Q: What is the target, and where is the site?

A: It is the ferredoxin subunit of bacterial benzene 1,2-dioxygenase. The site is a surface made mostly of loops.

Q: The target sequence is: MAERWIAVASPRDIPPGTARVVQAGGRSLAVCNVDGQFFAVQNLCTHDGGPLGEGVLFGYAIECPRHGARFDVRTGAVLALPAVRPIQTFKTRIQGDKIEVALPD

The starting binder, a nanobody of 118 residues, is: EVQLVESGGGVVQPGGSLRLSCAASGFPFRNSNMAWYRQAAGIERELIASITDDGETYYVDSVKGRFTISRDNSENTMYLQMNSLRAEDTGLYYCARADGRNKYKIYWGQGTLVTVSS

This is the structural model for those sequences.
């Protein structure tokens, strides 16, 4: 269960209240900035595979642009139907001028 | 036609328990994913727990460990066991389902009121 830290963006590239799609470790991720705190989640809505990172961020909730399923970016929990299964989340940290995401090996 | 009827709400003291029921008819309940929402005064209703057709359960952090969602497919009924109730749990509780043929339509019950007050 080893994890590795991968740099994915600079903090200034992701303004507060926005999310950015990044590629890391063979995964597509959404990196969300909530008031200067960064959260990483899978870029895949569990309802229909929609691109979460292209959706709207409302505080800690990211809304899938297809059918409005919402997820908590801190925990992956579903906040609104039609999704019923949570999304995967990943640890983040700031190292120097980079956001790093912890990915499983 | 789809019908969802909630029951079991009431007035309870903090630390108390209630069990909510959602009687469902008009759709293939055993093949449907189901959820409980709640709505406190002045805020948008929020999903608090969900259960898949094969019985997997998911909770938001504010209720995890205190609430248990379950289903009985033979009775077409979903339940919410609420323990260790707090004042912030006060609100209108709705049973909800996404239409199996039209995944984008959400069906709602009328709601059952839970009031937690000392």
């Amino acid at each position: 269960m080893a994890e590795r830290w991968i740099a994915v963006a600079s903090p200034r590239d992701i303004p507060p209240g926005t999310a950015r799609v990044v590629q890391a470790g063979g995964r597509s991720l959404a990196v969300c900035n909530v008031d200067g705190q960064f959260f990483a989640v899978q870029n895949l809505c569990t309802h229909d595979g929609g691109p979460l990172g292209e959706g709207v961020l409302f505080g800690y909730a990211i809304e899938c642009p297809r059918h409005g399923a919402r997820f908590d970016v801190r925990t992956g929990a579903v906040l609104a139907l039609p999704a019923v299964r949570p999304i995967q989340t990943f640890k983040t940290r700031i190292q120097g001028d980079k956001i790093e995401v912890a990915l499983p090996d | 036609e789809v019908q969802l009827v909630e029951s079991g709400g009431g007035v309870v003291q903090p630390g108390g328990s209630l069990r909510l029921s959602c009687a469902a008819s008009g759709f293939p309940f055993r093949n449907s994913n189901m959820a409980w929402y709640r709505q406190a005064a002045g805020i948008e209703r929020e999903l608090i727990a969900s259960i898949t057709d094969d019985g997997e359960t998911y909770y938001v952090d504010s209720v995890k460990g205190r609430f248990t969602i379950s289903r009985d497919n033979s009775e077409n009924t979903m339940y919410l066991q609420m323990n260790s109730l707090r004042a912030e749990d006060t609100g209108l509780y709705y049973c909800a389902r996404a239409d199996g043929r039209n995944k984008y339509k959400i069906y709602w019950g009328q709601g059952t009121l839970v009031t937690v007050s000392s």

What do the comparisons rest on?

A: Every structure and binding outcome here is predicted, not measured. Each variant is compared with the parent, the best design so far. Numbering runs sequentially along each chain, not by an antibody scheme.

Q: How does K103→W, in the binder's CDR3, rank against the parent?

A: The starting design has no reliable pose, so K103 has no assignable contacts. The variant is predicted to rank below it. The pose stays uncertain, leaving the loss unexplained.

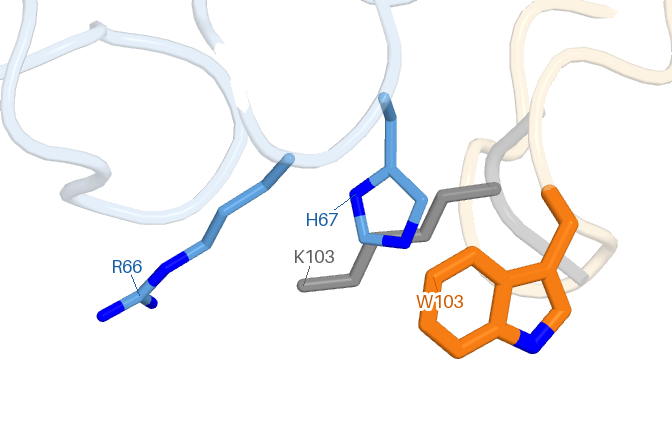
K103→W near target R66 and H67, with the old binder laid onto the new pose, the old side chain gray, the new one orange and target residues blue. Dashes in these pictures mark polar contacts in a single prediction; the text counts only contacts that most of the models share.

Q: Is Y58→R/Y59→R, in CDR2, a better binder, worse or equivalent?

A: Neither tyrosine has known partners in the parent. The prediction is a worse binder. Two aromatic rings give way to positive charges, but no dependable pose shows whether that matters.

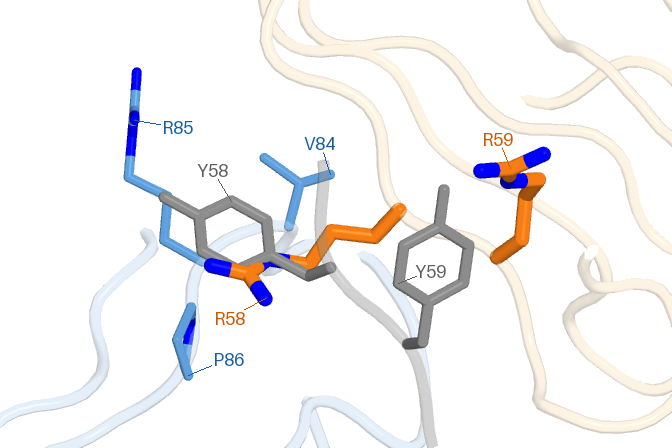
Y58→R/Y59→R with target V84, R85 and P86.

Q: Is S50→W, also in CDR2, a favourable change?

A: What S50 touches is unresolved. The substitution is predicted to be unfavourable. Tryptophan may be too bulky here, though the binder's placement is too uncertain to tell.

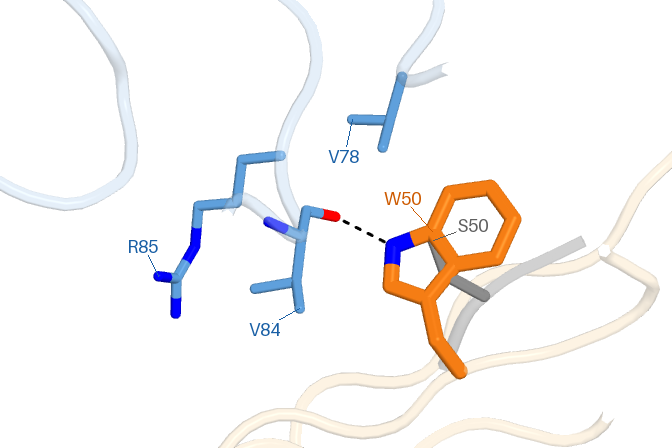
S50→W with target V78, V84 and R85.

Q: Is N33→W/Y58→I, spanning CDR1 and CDR2, a downgrade?

A: Neither original residue can be placed against the target. Yes, it is a predicted downgrade. The new residues cannot be placed either, and their effects cannot be separated.

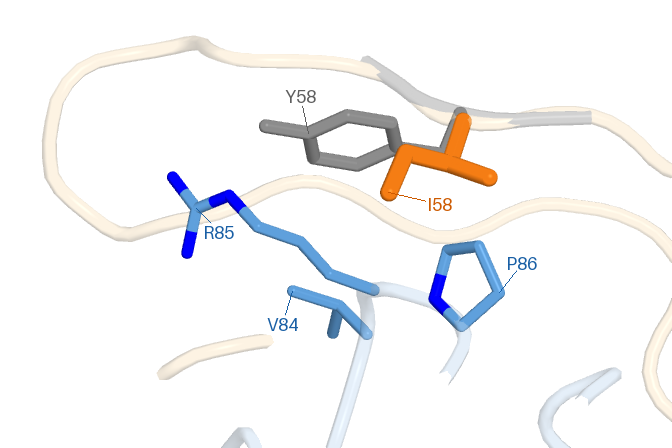
Y58→I near target V84, R85 and P86, with the old binder laid onto the new pose.

Q: Would A96→Y, in CDR3, make binding worse or better?

A: A96 has no defined contacts yet. Binding is expected to be worse, so the starting design remains the parent. No settled pose emerges to explain why.

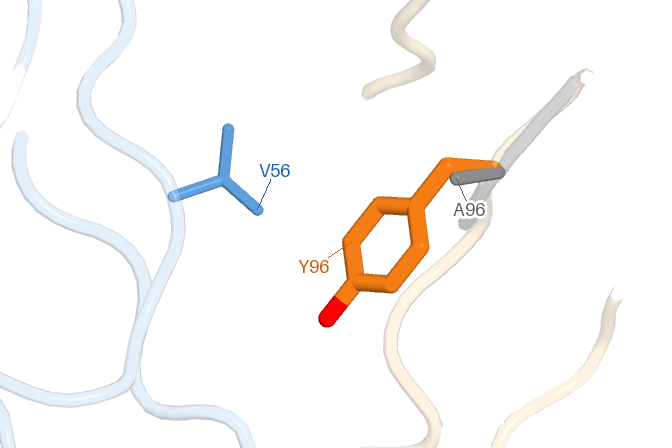
A96→Y near target V56, with the old binder laid onto the new pose.

Q: Where does K103→P rank?

A: This replaces the same unplaced CDR3 lysine. It ranks above the parent in predicted binding and is carried forward. The binder now has a defined pose, with P103 against target H47, H67 and P82. Proline restricts the backbone, so it may steady the loop while offering a compact surface to those rings.

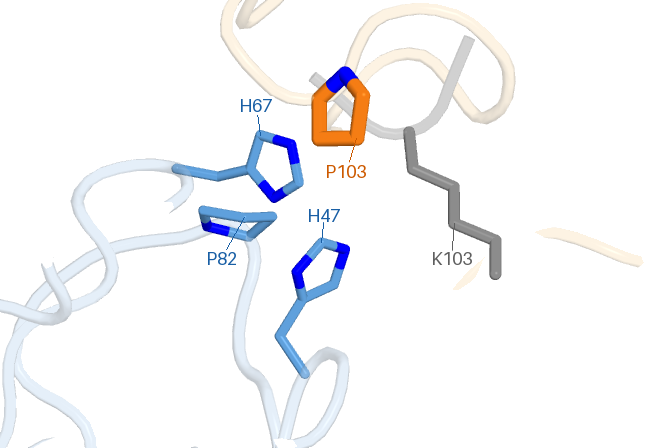
K103→P with target H47, H67 and P82.

Q: Is S50→V/I106→W better, worse or equivalent?

A: In the new parent, S50 rests against target V84 and hydrogen-bonds to its backbone, while I106 in CDR3 meets target L81. The variant is predicted to be far worse. It loses the defined pose. Valine lacks serine's hydroxyl and tryptophan may crowd L81, so either could be responsible.

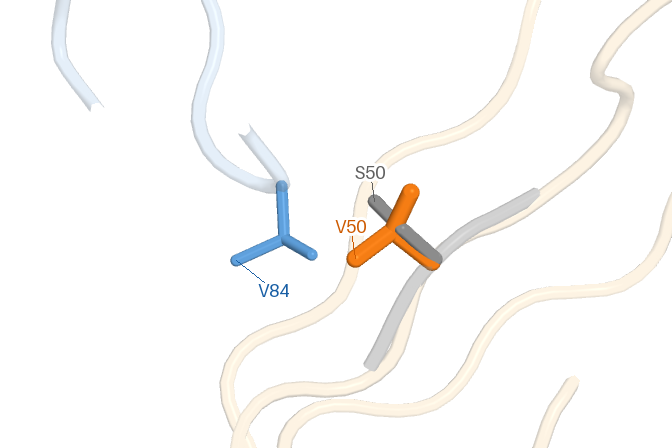
S50→V near target V84, with the variant laid onto the parent's pose.

Q: Is Y104→G/I106→A, both in CDR3, favourable?

A: Y104 lies against target R66 and H67 and hydrogen-bonds to the R66 backbone; I106 contacts target L81. The pair is computed to be strongly unfavourable. No reliable pose remains, perhaps because trimming both side chains removes too much contact surface, or because glycine loosens the loop.

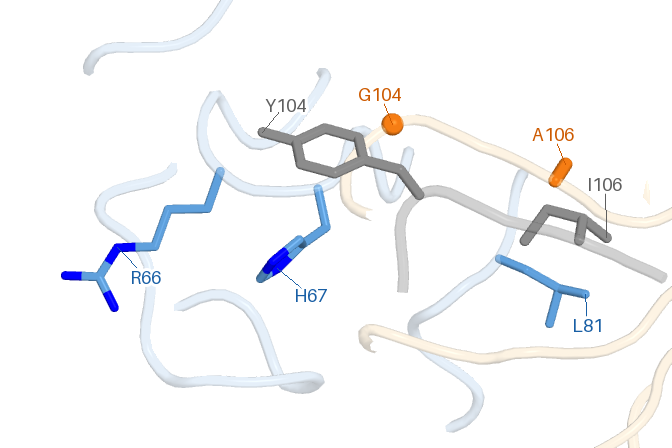
Y104→G/I106→A with target R66, H67 and L81.

Q: Should T52→P, in CDR2, count as a downgrade?

A: T52 sits against target R85. Yes, the prediction is a large downgrade. The pose becomes uncertain. Proline removes a hydroxyl and a backbone hydrogen-bond donor, which the loop may tolerate poorly in this parent.

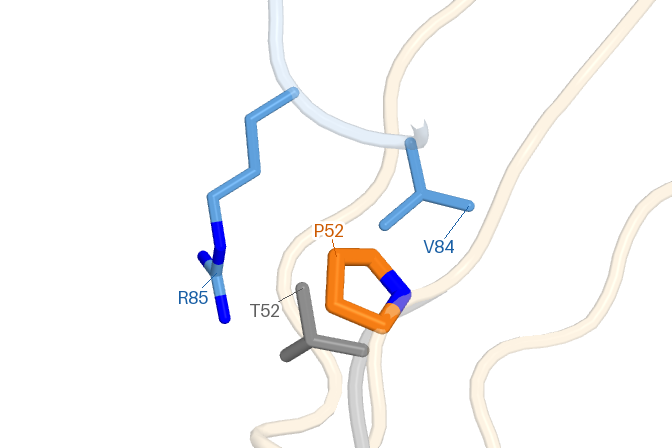
T52→P with target V84 and R85.

Q: Would T52→A/Y59→N make binding worse or better?

A: T52 contacts target R85, and Y59 only grazes target A77. Modelled binding is much worse. The binder no longer settles in a clear position. Lost packing on R85 is one possibility, but neither substitution is isolated.

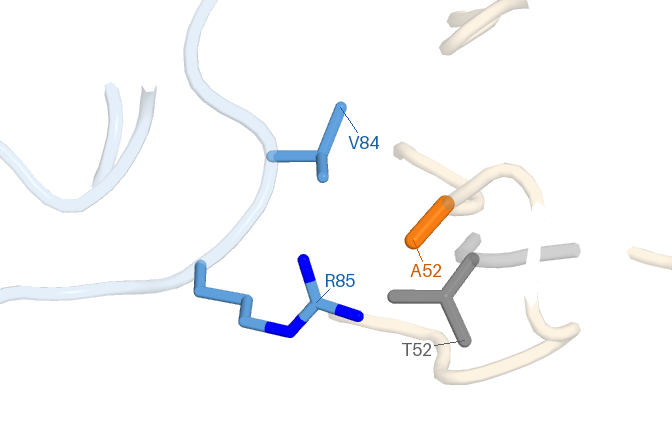
T52→A with target V84 and R85.

Q: How does Y58→F/A96→V rank?

A: Y58 lies against target R85 and P86, and A96 brushes target L81. The variant is predicted to fall below the parent. F58 keeps its partners and adds target V84, while V96 packs against L81. However, binder A98 shifts from target P82 to L81, and binder S50 loses both its packing and its hydrogen bond with V84. The added nonpolar contact probably fails to repay those losses.

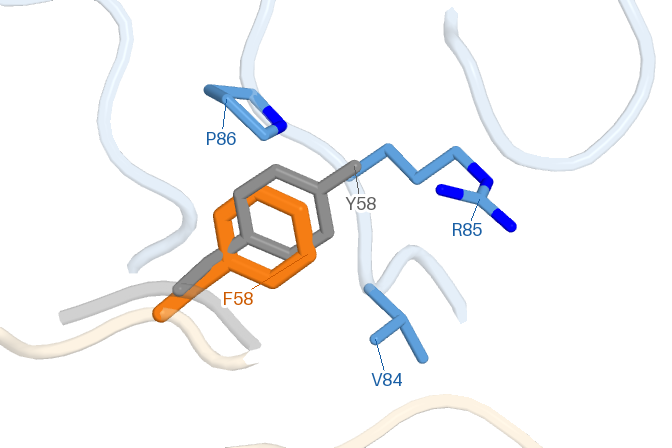
Y58→F with target V84, R85 and P86.

Q: Is T52→L a better binder, worse or equivalent?

A: Again this replaces the threonine beside target R85. The prediction is a far worse binder. There is no trustworthy pose to inspect, though the longer, wholly nonpolar side chain may fit poorly.

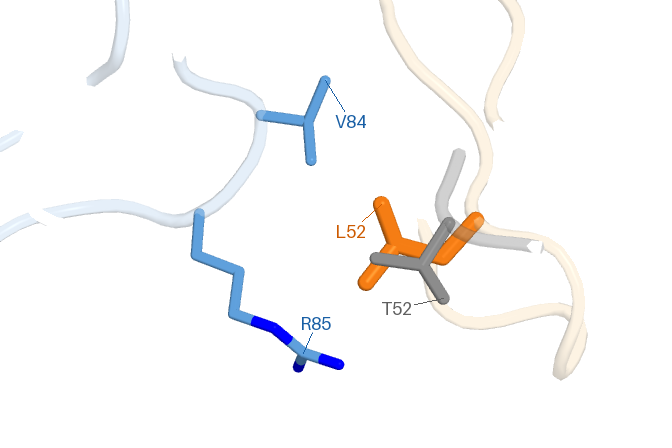
T52→L with target V84 and R85.

Q: Is Y104→R favourable?

A: Y104 contacts target R66 and H67, with a hydrogen bond to the R66 backbone. The change is predicted to be strongly favourable, and this variant becomes the parent. R104 still lies against H67 and hydrogen-bonds to the backbones of both target P65 and R66. Arginine's guanidinium can donate to neighbouring carbonyls at once, which plausibly anchors CDR3.

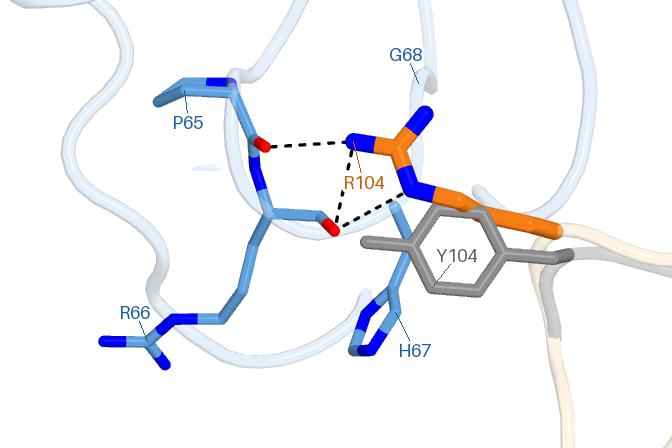
Y104→R with target P65, R66, H67 and G68.

Q: With R104 in place, is T52→P a downgrade?

A: T52 still rests on target R85. Yes, a large one by prediction. P52 only skims target V84 and R85. Binder D54 gains a backbone hydrogen bond to R85, and binder Y58 reaches target V78. In the framework, though, E44 loses its salt bridge with target R70, and L47 loses packing with target V78 and a backbone hydrogen bond with target L79. That suggests the binder shifts at a net cost.

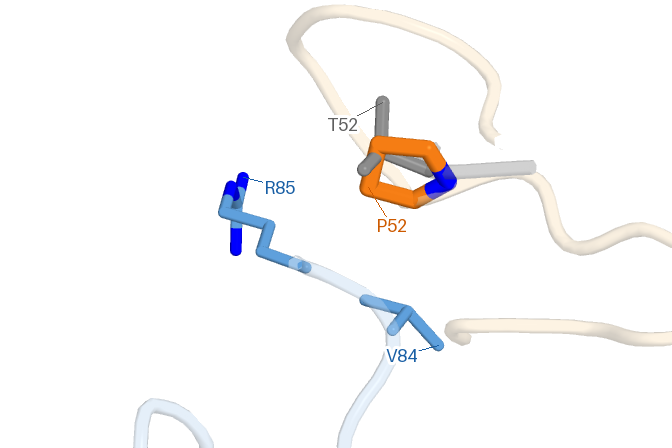
T52→P with target V84 and R85.

Q: Would I106→D make binding worse or better?

A: I106 leans on target L81. Binding is expected to be far worse. The pose is no longer dependable, probably because a carboxylate is costly to bury against leucine.

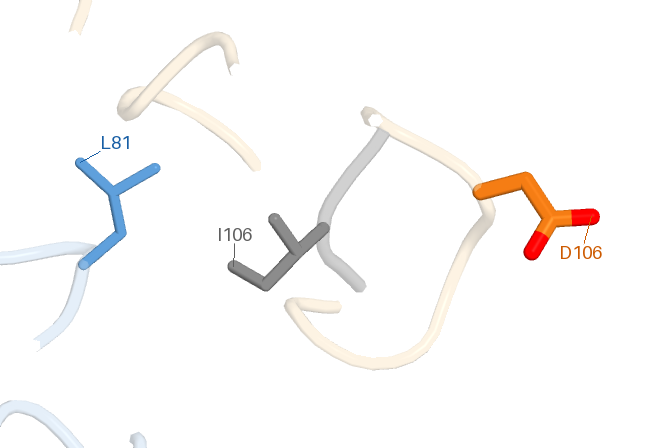
I106→D near target L81, with the variant laid onto the parent's pose.

Q: Where does Y59→G/P103→L rank?

A: Y59 lightly touches target A77, and P103 meets target H47, H67 and P82. Its predicted rank is far below the parent. G59 makes no lasting contact, and L103 keeps the histidines but loses P82. Both substitutions add backbone freedom, so either may unsettle the interface.

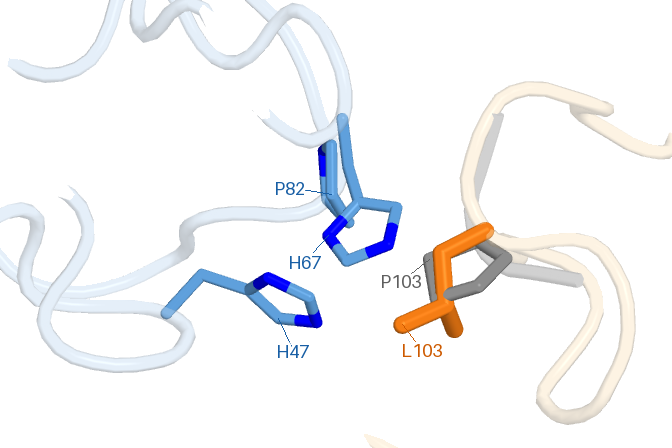
P103→L with target H47, H67 and P82.

Q: Is N33→D/T52→P better, worse or equivalent?

A: N33 contacts target V84, and T52 contacts target R85. This is a better binder by prediction, and both substitutions are kept. D33 stays against V84, P52 packs against V84 and R85, and binder D54 gains a salt bridge with R85. Binder E44 again loses its bridge to target R70, and binder L47 its hydrogen bond to target L79, but L47 keeps its contact with target V78.

Since T52→P alone fares far worse on the same parent, N33→D makes the difference when proline is present. Extra negative charge near R85 may help, although D33 forms no salt bridge itself. Its effect without proline is unknown.

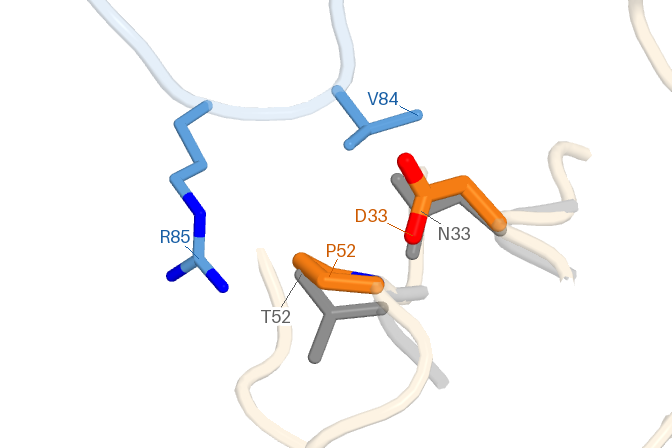
N33→D/T52→P with target V84 and R85.

Q: Is I106→L favourable?

A: I106 still sits against target L81. The substitution is predicted to be strongly unfavourable, so isoleucine stays. L106 also meets L81, so the contacts do not explain the drop. Isoleucine's branching close to the backbone may matter for the local shape.

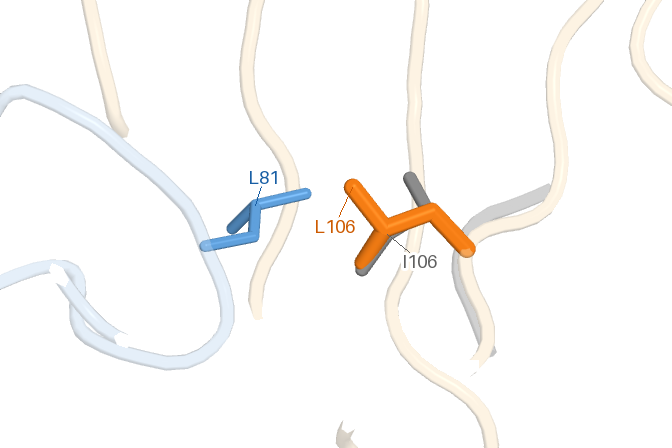
I106→L with target L81.

Q: Which design comes out best overall?

A: The one carrying N33→D/T52→P/K103→P/Y104→R. It is predicted to bind far better than the start, with a confidently modelled interface. Its sequence is: EVQLVESGGGVVQPGGSLRLSCAASGFPFRNSDMAWYRQAAGIERELIASIPDDGETYYVDSVKGRFTISRDNSENTMYLQMNSLRAEDTGLYYCARADGRNPRKIYWGQGTLVTVSS

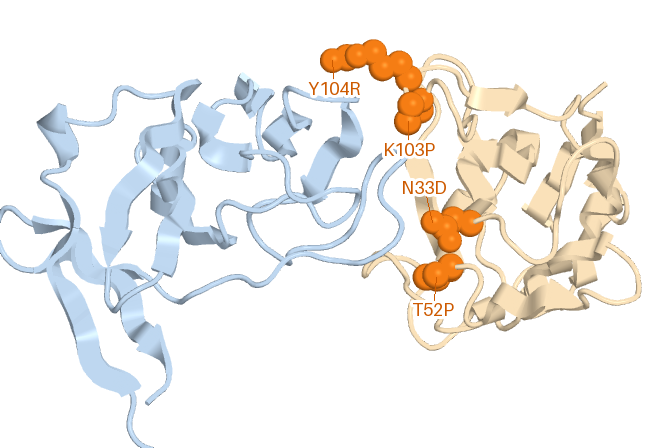
The whole final complex, with the target pale blue, the binder pale orange and side chains that differ from the start as orange spheres.

Q: What does this target want from a binder?

A: The predictions favour compact packing combined with hydrogen bonds to the target's loop backbones. In CDR3, that means proline at 103 against target H47, H67 and P82, and arginine at 104 reaching the backbones of target P65 and R66.

They also favour close nonpolar cover for the target's V78 to P82 stretch. Binder A35, Y37 and I106 surround L81, with Y37 hydrogen-bonding to its backbone. Binder L47 covers V78, L79 and A80, and binder A98 meets P82.

Around target V84, R85 and P86, the preferred surface is partly acidic. Binder S50 hydrogen-bonds to the V84 backbone, D33 and P52 supply packing, and D54 and E56 form salt bridges with R85. Binder Y58 hydrogen-bonds to R85 and lies against it and P86. The roles of binder positions 35, 37, 47, 54, 56 and 98 rest on modelled contacts alone, as no variant changes them.

The predictions argue against tryptophan at binder 50 or 103, tyrosine at 96, leucine at 52, and proline at 52 without aspartate at 33. Every variant that replaces Y58 or Y59 also ranks lower, though each carries a second substitution. At 106 they favour keeping isoleucine, since both aspartate and the closely related leucine fare far worse.